# Interface substitutions in a minibinder against a cupin domain protein

The target is the (S)-ureidoglycine aminohydrolase cupin domain-containing protein from Petrosaviidae.

Target sequence: MASPMVATPVQLRTSTGRLSFSSSSPPSAAPRRRFAAVRASAEAMATEKLGIRVERNPPESRLSELGVRQWPKWGCEKSKFPWTYSAKETCYLLQGKVKVYPEGHGEEFVEIAAGDLVVFPKGMSCTWDVAEAVDKHYNFE

Starting binder sequence: QMKKYIKLKKPYKFYFKNSNGKEIEVIAVEYDEERGMLTYQIPDGSNRIIPSELIKDKMEEVKKLIQ

Modelled complex:
Amino acid sequence: MASPMVATPVQLRTSTGRLSFSSSSPPSAAPRRRFAAVRASAEAMATEKLGIRVERNPPESRLSELGVRQWPKWGCEKSKFPWTYSAKETCYLLQGKVKVYPEGHGEEFVEIAAGDLVVFPKGMSCTWDVAEAVDKHYNFE
Amino acid sequence: QMKKYIKLKKPYKFYFKNSNGKEIEVIAVEYDEERGMLTYQIPDGSNRIIPSELIKDKMEEVKKLIQ
């Protein structure tokens, strides 16, 4: 198997007809304007704990904007193992249930499960305690 | 995308019972020696990992193949 991190995610470039966002920004618009309303209700359902951001059950339109279903897939069996994120990782769990214990926080954890869009910060070391086998899409950086 | 994964010199097929209790044939392809995690492919082409502790009976062959 070559690299399991073969990241060829397709950046969705579909422009909606309602792109108007009253901002005095110049022509050099932000690179992901298709995410301009990131502060919408979907973001209001996101939480951040111990440096891990979890957005539960985002709508399909949000997944499509990010290109999630085009990201490479990864999974693991029920298990418990240490992990270190050498780069920021965004992932979307299709299946699984995991308690993530960041290093240095004792028994505190963040639980993630199927339907979650999760962001892990660069440099975090943690332990994954996998109660249900994981199947996810992922993208780093 | 780092040095943490060692590719097996050739793919290694073996059987094991997955977390759902089903026997599946898998193809091991990479090993993370620091974490003790084996990467294997399932028939749909996706990669999965499993701790070496759960497949100790396969690790002798895996270690030959990363050398």
């Amino acid at each position: 198997m070559a690299s399991p991190m073969v990241a060829t995610p397709v950046q969705l470039r579909t422009s909606t007809g309602r792109l108007s966002f009253s901002s005095s920004s110049p022509p050099s618009a932000a690179p992901r304007r298709r995410f301009a309303a990131v502060r919408a209700s979907a973001e209001a359902m996101a939480t951040e704990k111990l440096g891990i951001r979890v957005e539960r059950n985002p709508p399909e339109s949000r997944l499509s904007e990010l290109g999630v279903r085009q990201w490479p897939k990864w999974g693991c069996e029920k298990s418990k193992f240490p992990w270190t994120y050498s780069a920021k990782e965004t992932c979307y769990l299709l299946q699984g249930k995991v308690k993530v214990y960041p290093e240095g926080h004792g028994e505190e954890f963040v639980e993630i499960a199927a339907g979650d869009l999760v962001v892990f910060p660069k440099g975090m070391s943690c332990t994954w305690d996998v109660a249900e086998a994981v199947d996810k899409h992922y993208n780093f950086e | 995308q780092m040095k943490k994964y060692i590719k097996l010199k050739k793919p290694y097929k073996f059987y094991f019972k997955n977390s759902n209790g089903k026997e599946i044939e898998v193809i091991a392809v990479e090993y993370d020696e620091e974490r003790g995690m084996l990467t294997y492919q399932i028939p749909d082409g996706s990669n999965r990992i499993i701790p070496s502790e759960l497949i100790k009976d396969k690790m002798e062959e895996v270690k030959k193949l990363i050398q």

Every structure and outcome here reflects a computational model's view of the interface, not a laboratory measurement.

## Loops and strands facing target Glu77 and Phe81

Relative to the starting design, K4M with M37R weakens the predicted association with the target. Binder Met37 rests against target Phe81, Lys4 has no steady contact, and the variant cannot be placed reliably. A charged arginine may be a poor substitute for methionine beside this ring, although its effect is not isolated.

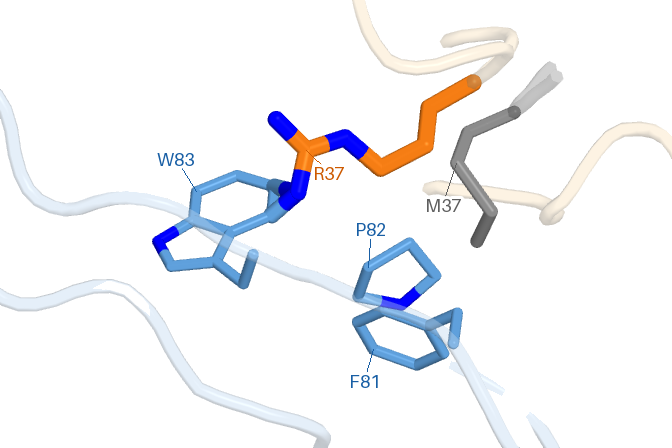
M37R near target Phe81, Pro82 and Trp83, with the old side chain gray, the new one orange and target residues blue. Throughout, dashed lines are the polar contacts of just the one model drawn; the text counts only contacts that most of the models share.

The F16N, S19D, E30L and L54H variant is predicted to perform worse than the current lead, still the starting design. Binder Phe16 lies against target Glu77, and binder Ser19 hydrogen-bonds to that glutamate and the Lys78 backbone. An aspartate here could repel Glu77, one possible reason that no clear binding mode emerges.

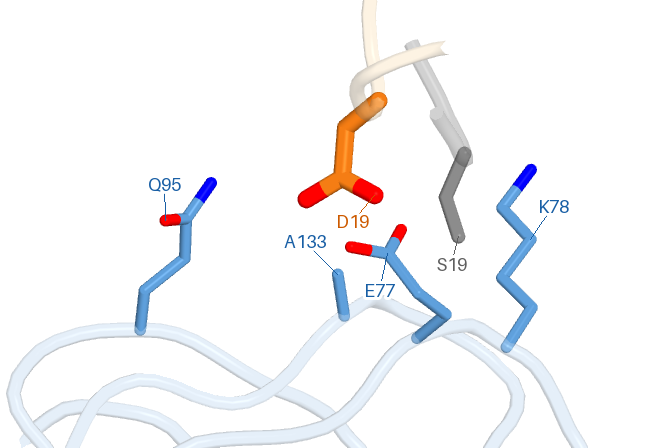
S19D overlaid on the earlier pose, near target Glu77, Lys78, Gln95 and Ala133.

With Y5F, V29F, N47D and I49L, predicted binding is essentially unaffected. In a shifted pose, binder Asp47 keeps the backbone hydrogen bond to target Gly75, an interaction that needs no particular side chain. Binder Leu49 adds a backbone bond to target Glu77 but trades contact with Phe81 for Cys76. Gains and losses may cancel, and the substitutions are not retained.

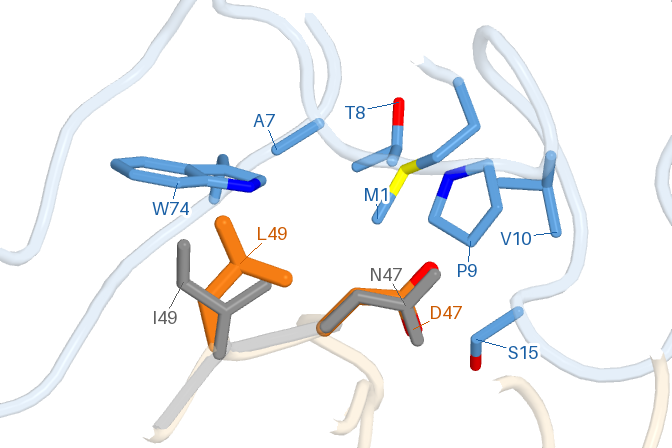
I49L and N47D, with the old binder overlaid on the new pose, near target residues including Met1, Pro9 and Trp74.

The M2Q, Y5F, R35N and I49L variant is expected to be better able to bind the target, and becomes the current lead. The pose shifts, and binder Leu49 now touches target Trp74, Cys76 and Phe81 while pairing with the backbone of Gly75 and Glu77. Binder residue 35 moves from target Trp83 to Pro82. Extending the strand pairing without giving up Phe81 may explain the gain, since I49L also appears in the preceding, neutral variant.

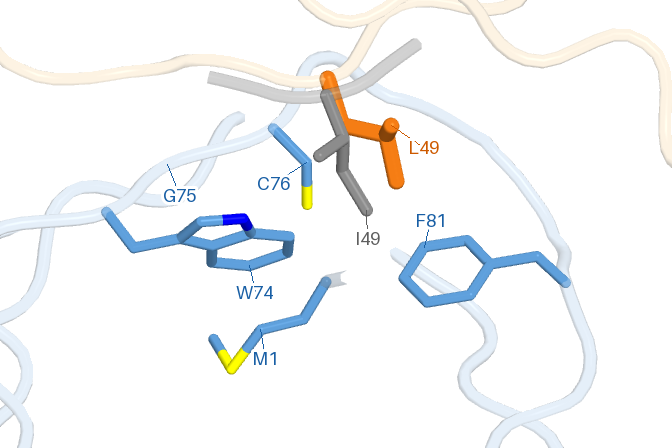
I49L near target Trp74, Gly75, Cys76 and Phe81.

## The binder's fourth strand and outlying loops

Relative to the current lead, Q2M, F5I, N20D and V62I greatly weaken the modelled association. The variant has no dependable pose, yet none of the replaced residues steadily touches the target. The contacts do not explain this loss.

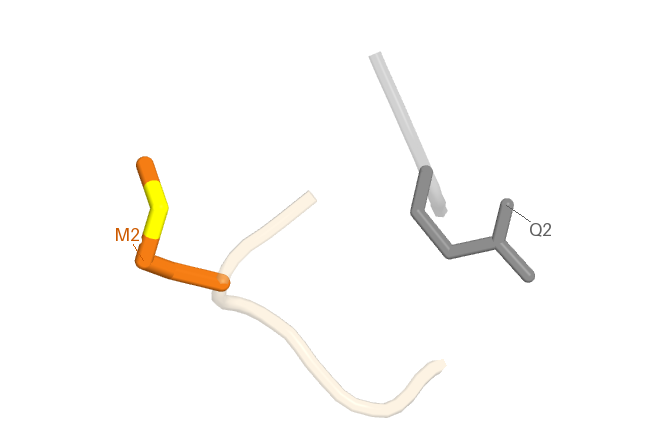
Q2M overlaid on the earlier pose, with no target residue close enough to draw.

The K3Q, L49W and I50R variant is predicted to perform far worse than the current lead. Binder Leu49 fits among target Trp74, Cys76 and Phe81, where tryptophan may be too bulky. Arginine at binder position 50 could in principle pair with target Glu77, but it replaces an isoleucine already lying against that residue, and no convincing complex forms.

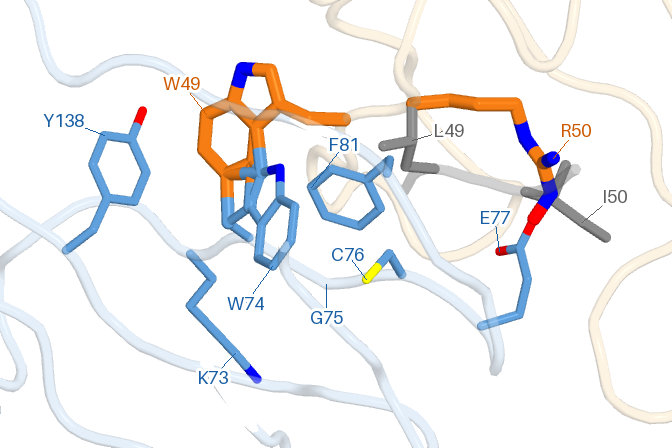
L49W and I50R near target Trp74, Cys76, Glu77, Phe81 and Tyr138.

With N20D, Q41E and L49I, predicted binding suffers heavily. Binder Asn20 and Gln41 have no lasting contacts, whereas Leu49 is central to the pairing. Isoleucine branches closer to the backbone and may suit the shifted pose less well. It is accommodated in the starting design, however, so the added negative charges may also contribute.

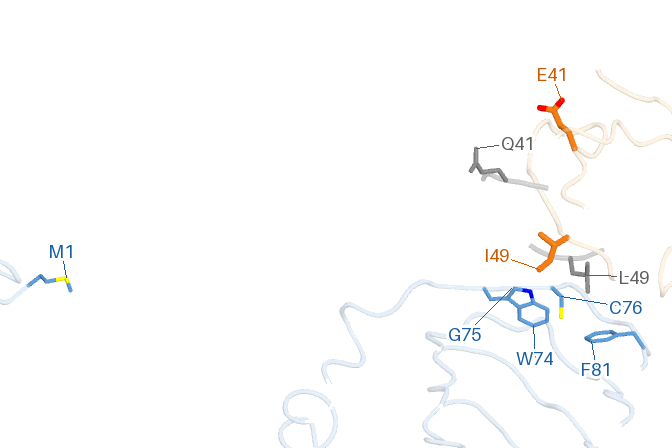
L49I and Q41E, shown with target Trp74, Gly75, Cys76 and Phe81.

The S19K, N35L, S46D and R48L variant is expected to be much less able to bind. In the current lead, Arg48 lies over target Gly75 and forms a salt bridge with Asp135, while binder Ser46 and Asn35 touch target Lys73 and Pro82, respectively. Leucine cannot form that bridge, which is one of several possible reasons the placement becomes uncertain.

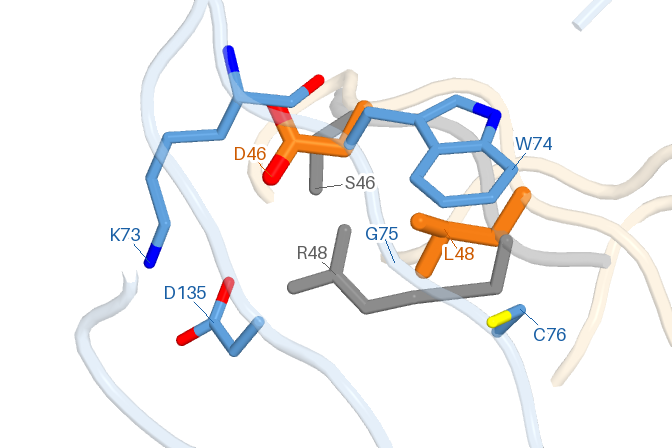
R48L and S46D overlaid on the earlier pose, near target Lys73, Gly75 and Asp135.

Relative to the current lead, K4N, S19M, M37Y and R48S sharply weaken the computed association. Serine at binder position 48 is probably too short to span target Gly75 and Asp135, and tyrosine at binder position 37 may adapt to target Phe81 less readily than flexible methionine. No reliable pose is available to distinguish these effects.

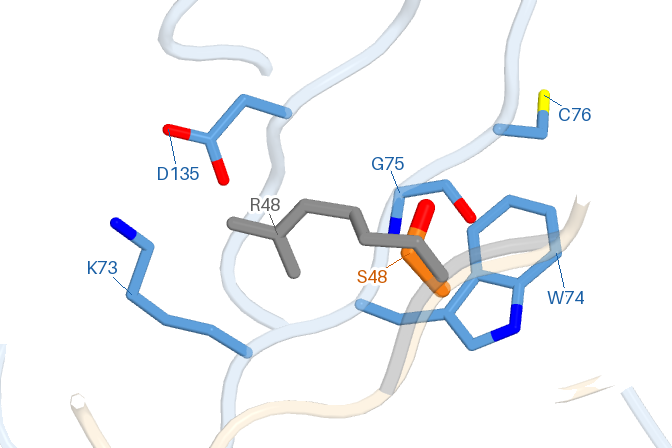
R48S overlaid on the earlier pose, near target Gly75, Cys76 and Asp135.

The D44Y and P51T variant is predicted to perform worse than the current lead. Binder Asp44 only grazes target Lys73, while binder Pro51 sits against target Ser79. Proline restricts the backbone, so its removal may loosen the end of the pairing strand.

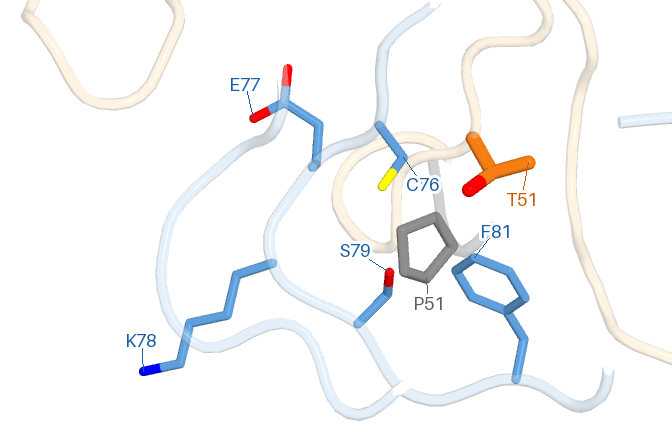
P51T overlaid on the earlier pose, near target Glu77, Lys78, Ser79 and Phe81.

With F5Y, K10E and L49I, modelled binding suffers. Of the binder residues replaced, only Leu49 consistently engages the target, and the variant finds no settled position. This second loss involving isoleucine suggests that the current pose prefers leucine, although neither variant tests L49I alone.

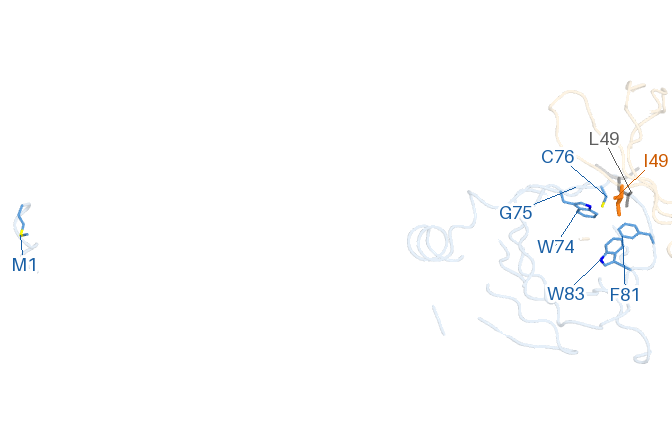
L49I near target Trp74, Cys76, Phe81 and Trp83.

The K3W, K4I and R48L variant is expected to be far less able to bind. Binder Lys3 merely brushes the target's N-terminus, and binder Lys4 has no regular partner. The likeliest cause is again leucine at binder position 48, which gives up both arginine's reach and its salt bridge to target Asp135.

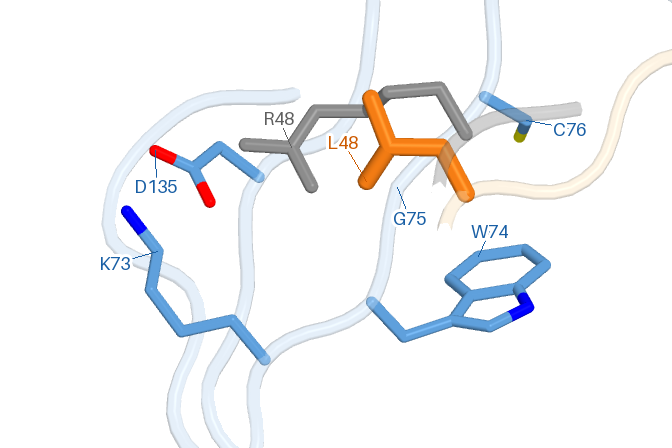
R48L near target Lys73, Trp74, Gly75, Cys76 and Asp135.

## The surfaces around target Pro82 and Asp135

Relative to the current lead, K4G, K22E and N35R greatly strengthen the predicted association, and all are carried forward. The restored binder Arg35 touches target Pro82 and hydrogen-bonds to its backbone, probably helped by its greater length. As the pose shifts, binder Met37 reaches target Ser79, and binder Arg48 moves its salt bridge from target Asp135 to Glu77 and bonds to the Cys76 backbone. Binder Gly4 and Glu22 make no steady contact but could act indirectly.

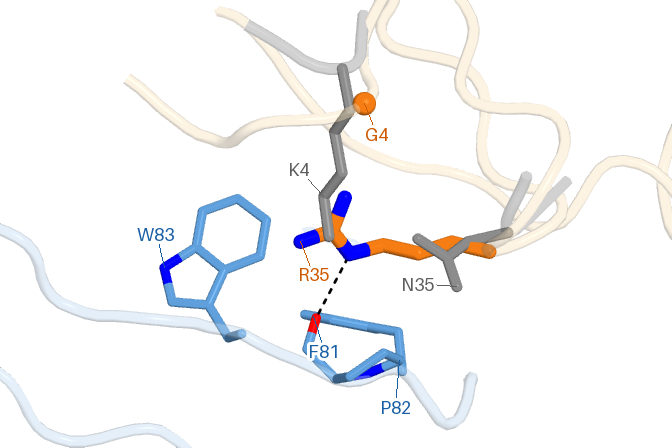
N35R and K4G, shown with target Phe81, Pro82 and Trp83.

The Q2L, R35L and L49Y variant is predicted to perform far worse than the current lead. In that lead, Gln2 lies against target Trp83 and bonds to the Thr84 backbone. Leucine side chains can supply neither this hydrogen bond nor the one from binder Arg35 to target Pro82. Tyrosine may also crowd the space that binder Leu49 fills among target Trp74, Cys76, Phe81 and Trp83.

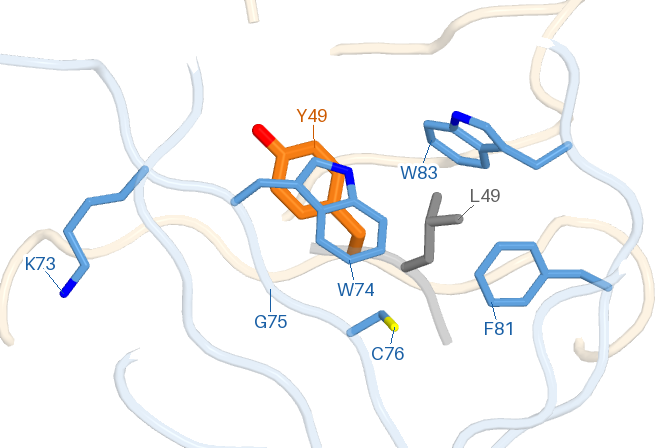
L49Y near target Trp74, Cys76, Phe81 and Trp83.

With R48W and I50V, predicted binding improves, and this variant becomes the current lead. Binder Trp48 gives up arginine's polar bonds but spreads across target Gly75, Cys76, Glu77, Val134 and Asp135. Because glycine has no side chain, this surface plausibly suits a broad, flat ring. Binder Val50 keeps the contact with target Glu77, and binder Ser19 regains hydrogen bonds to target Glu77 and the Lys78 backbone. Either substitution may contribute.

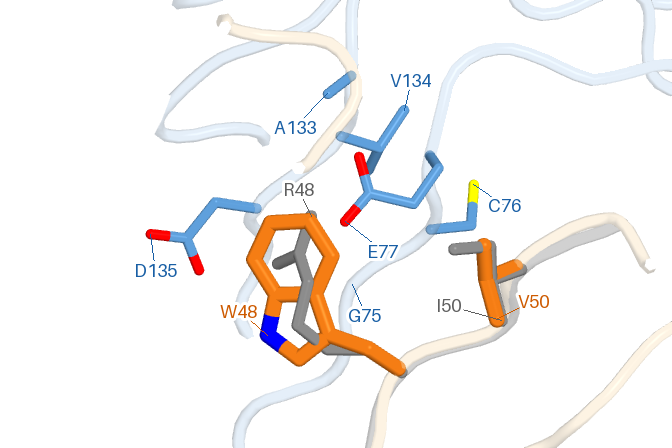
R48W and I50V near target Gly75, Cys76, Glu77, Val134 and Asp135.

The Q2M, M37F, N47S and W48R variant is expected to be much less able to bind. Binder Arg48 forms a salt bridge with target Asp135 but covers less of the strand than tryptophan. Binder Met2 and Arg35 lack the hydrogen bonds to target Thr84 and Pro82. Binder Ser47 and Phe37 keep their predecessors' contacts, yet Leu49 loses target Phe81 and Trp83, perhaps because the new ring intrudes.

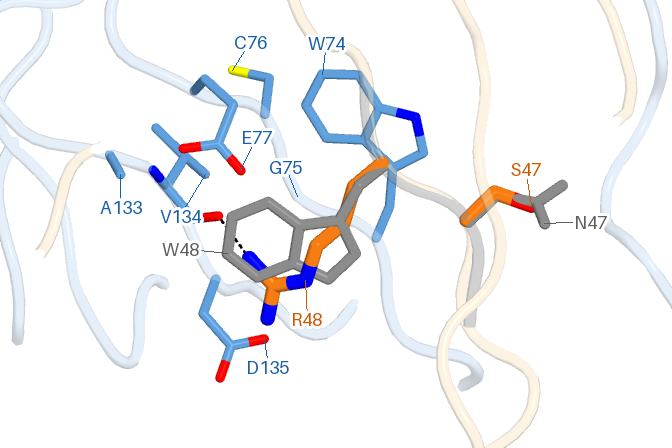
W48R and N47S near target Gly75, Glu77, Val134 and Asp135.

## The rim of the interface

Relative to the current lead, E30W and S46D greatly weaken the modelled association. Binder Glu30 has no steady contact, and binder Ser46 rests against target Lys73. Aspartate might seem a good partner for lysine, but the variant yields no trustworthy pose, and the contacts leave the cause unclear.

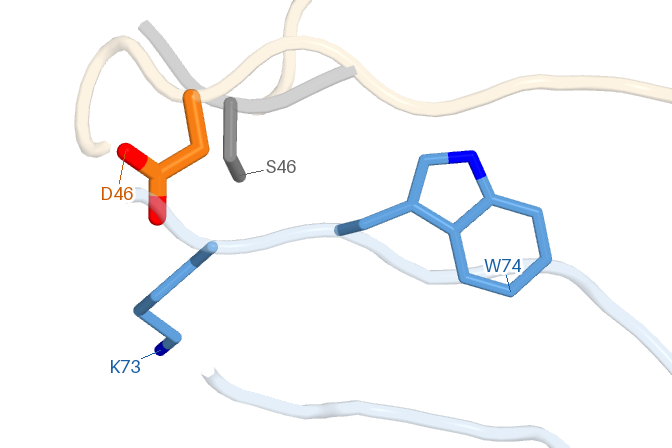
S46D near target Lys73 and Trp74.

The S19N, M37V and S46R variant is predicted to perform far worse than the current lead. Asparagine may disturb the hydrogen bonds of binder Ser19, and valine may not reach target Ser79 and Phe81 as methionine does. Binder Arg46 would also place a positive charge beside target Lys73. Any of these could account for the loss of a defined complex.

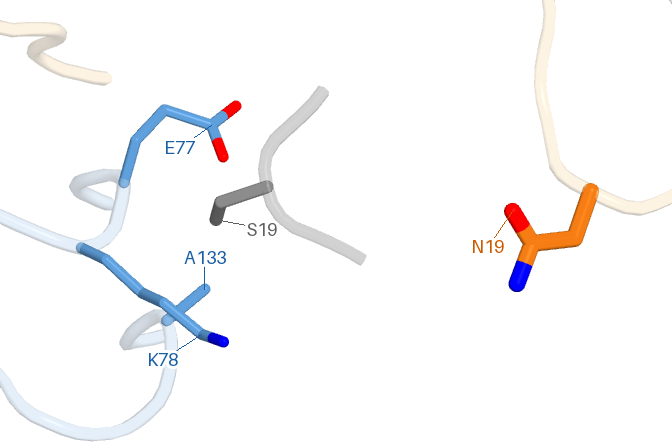
S19N overlaid on the earlier pose, near target Glu77, Lys78 and Ala133.

With Q1F and E30V, computed binding suffers. The pose shifts, bringing binder Phe1 against target Val10 and binder Val30 against target Pro9 and Leu12. Meanwhile, binder Gln2 loses target Trp83 and Thr84. The new hydrophobic contacts near the target's N-terminus appear not to compensate for those lost at the main site.

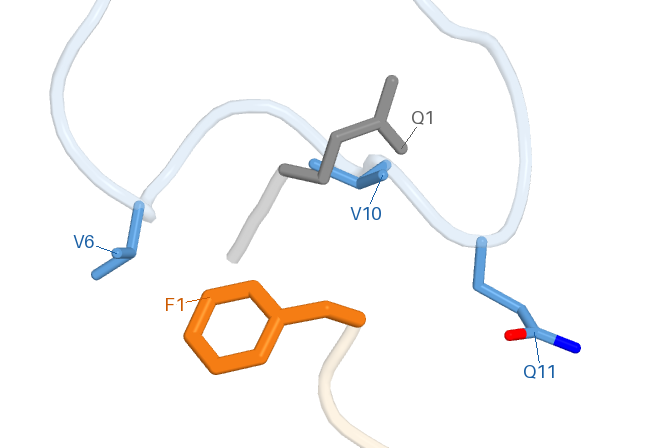
Q1F near target Val6, Val10 and Gln11, with the old binder overlaid on the new pose.

## The complete interface

The best design is the lead established by R48W and I50V. It differs from the start by M2Q, K4G, Y5F, K22E, R48W, I49L and I50V, and is predicted to bind far better, with a confidently modelled interface.

Final binder sequence: QQKGFIKLKKPYKFYFKNSNGEEIEVIAVEYDEERGMLTYQIPDGSNWLVPSELIKDKMEEVKKLIQ

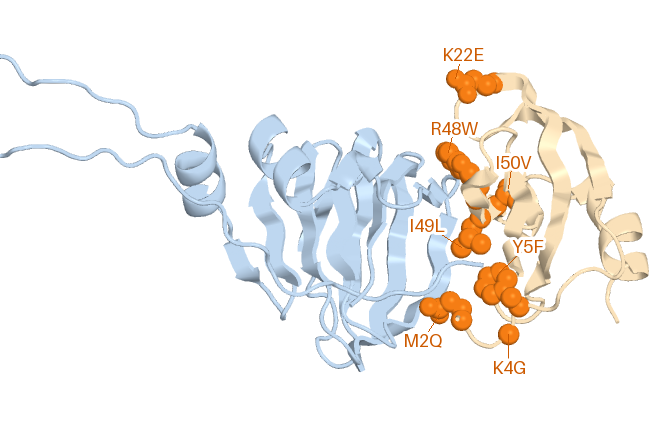
The final complex, with the target pale blue, the binder pale orange and side chains that differ from the start as orange spheres.

The predictions favor a binder strand whose backbone, at positions 47 and 49, pairs with target Gly75 and Glu77. Along this strand they favor a small serine at 46, a broad tryptophan at 48, leucine at 49 among the target's aromatic rings, a compact aliphatic residue at 50 and proline at 51. Around it, binder Ser19 and Tyr40 offer hydrogen bonds to target Glu77, and flexible binder Met37 covers target Ser79 and Phe81. The long polar side chains of binder Arg35 and Gln2 reach the target backbone at Pro82 and Thr84.

The predictions disfavor variants with large aromatics at binder position 49, leucine or serine at 48, either charge at 46, or replacements for Ser19 and Met37. Added hydrophobic residues that draw the binder toward the target's N-terminus bring no predicted benefit. Because every variant combines substitutions, these preferences for individual positions remain inferences.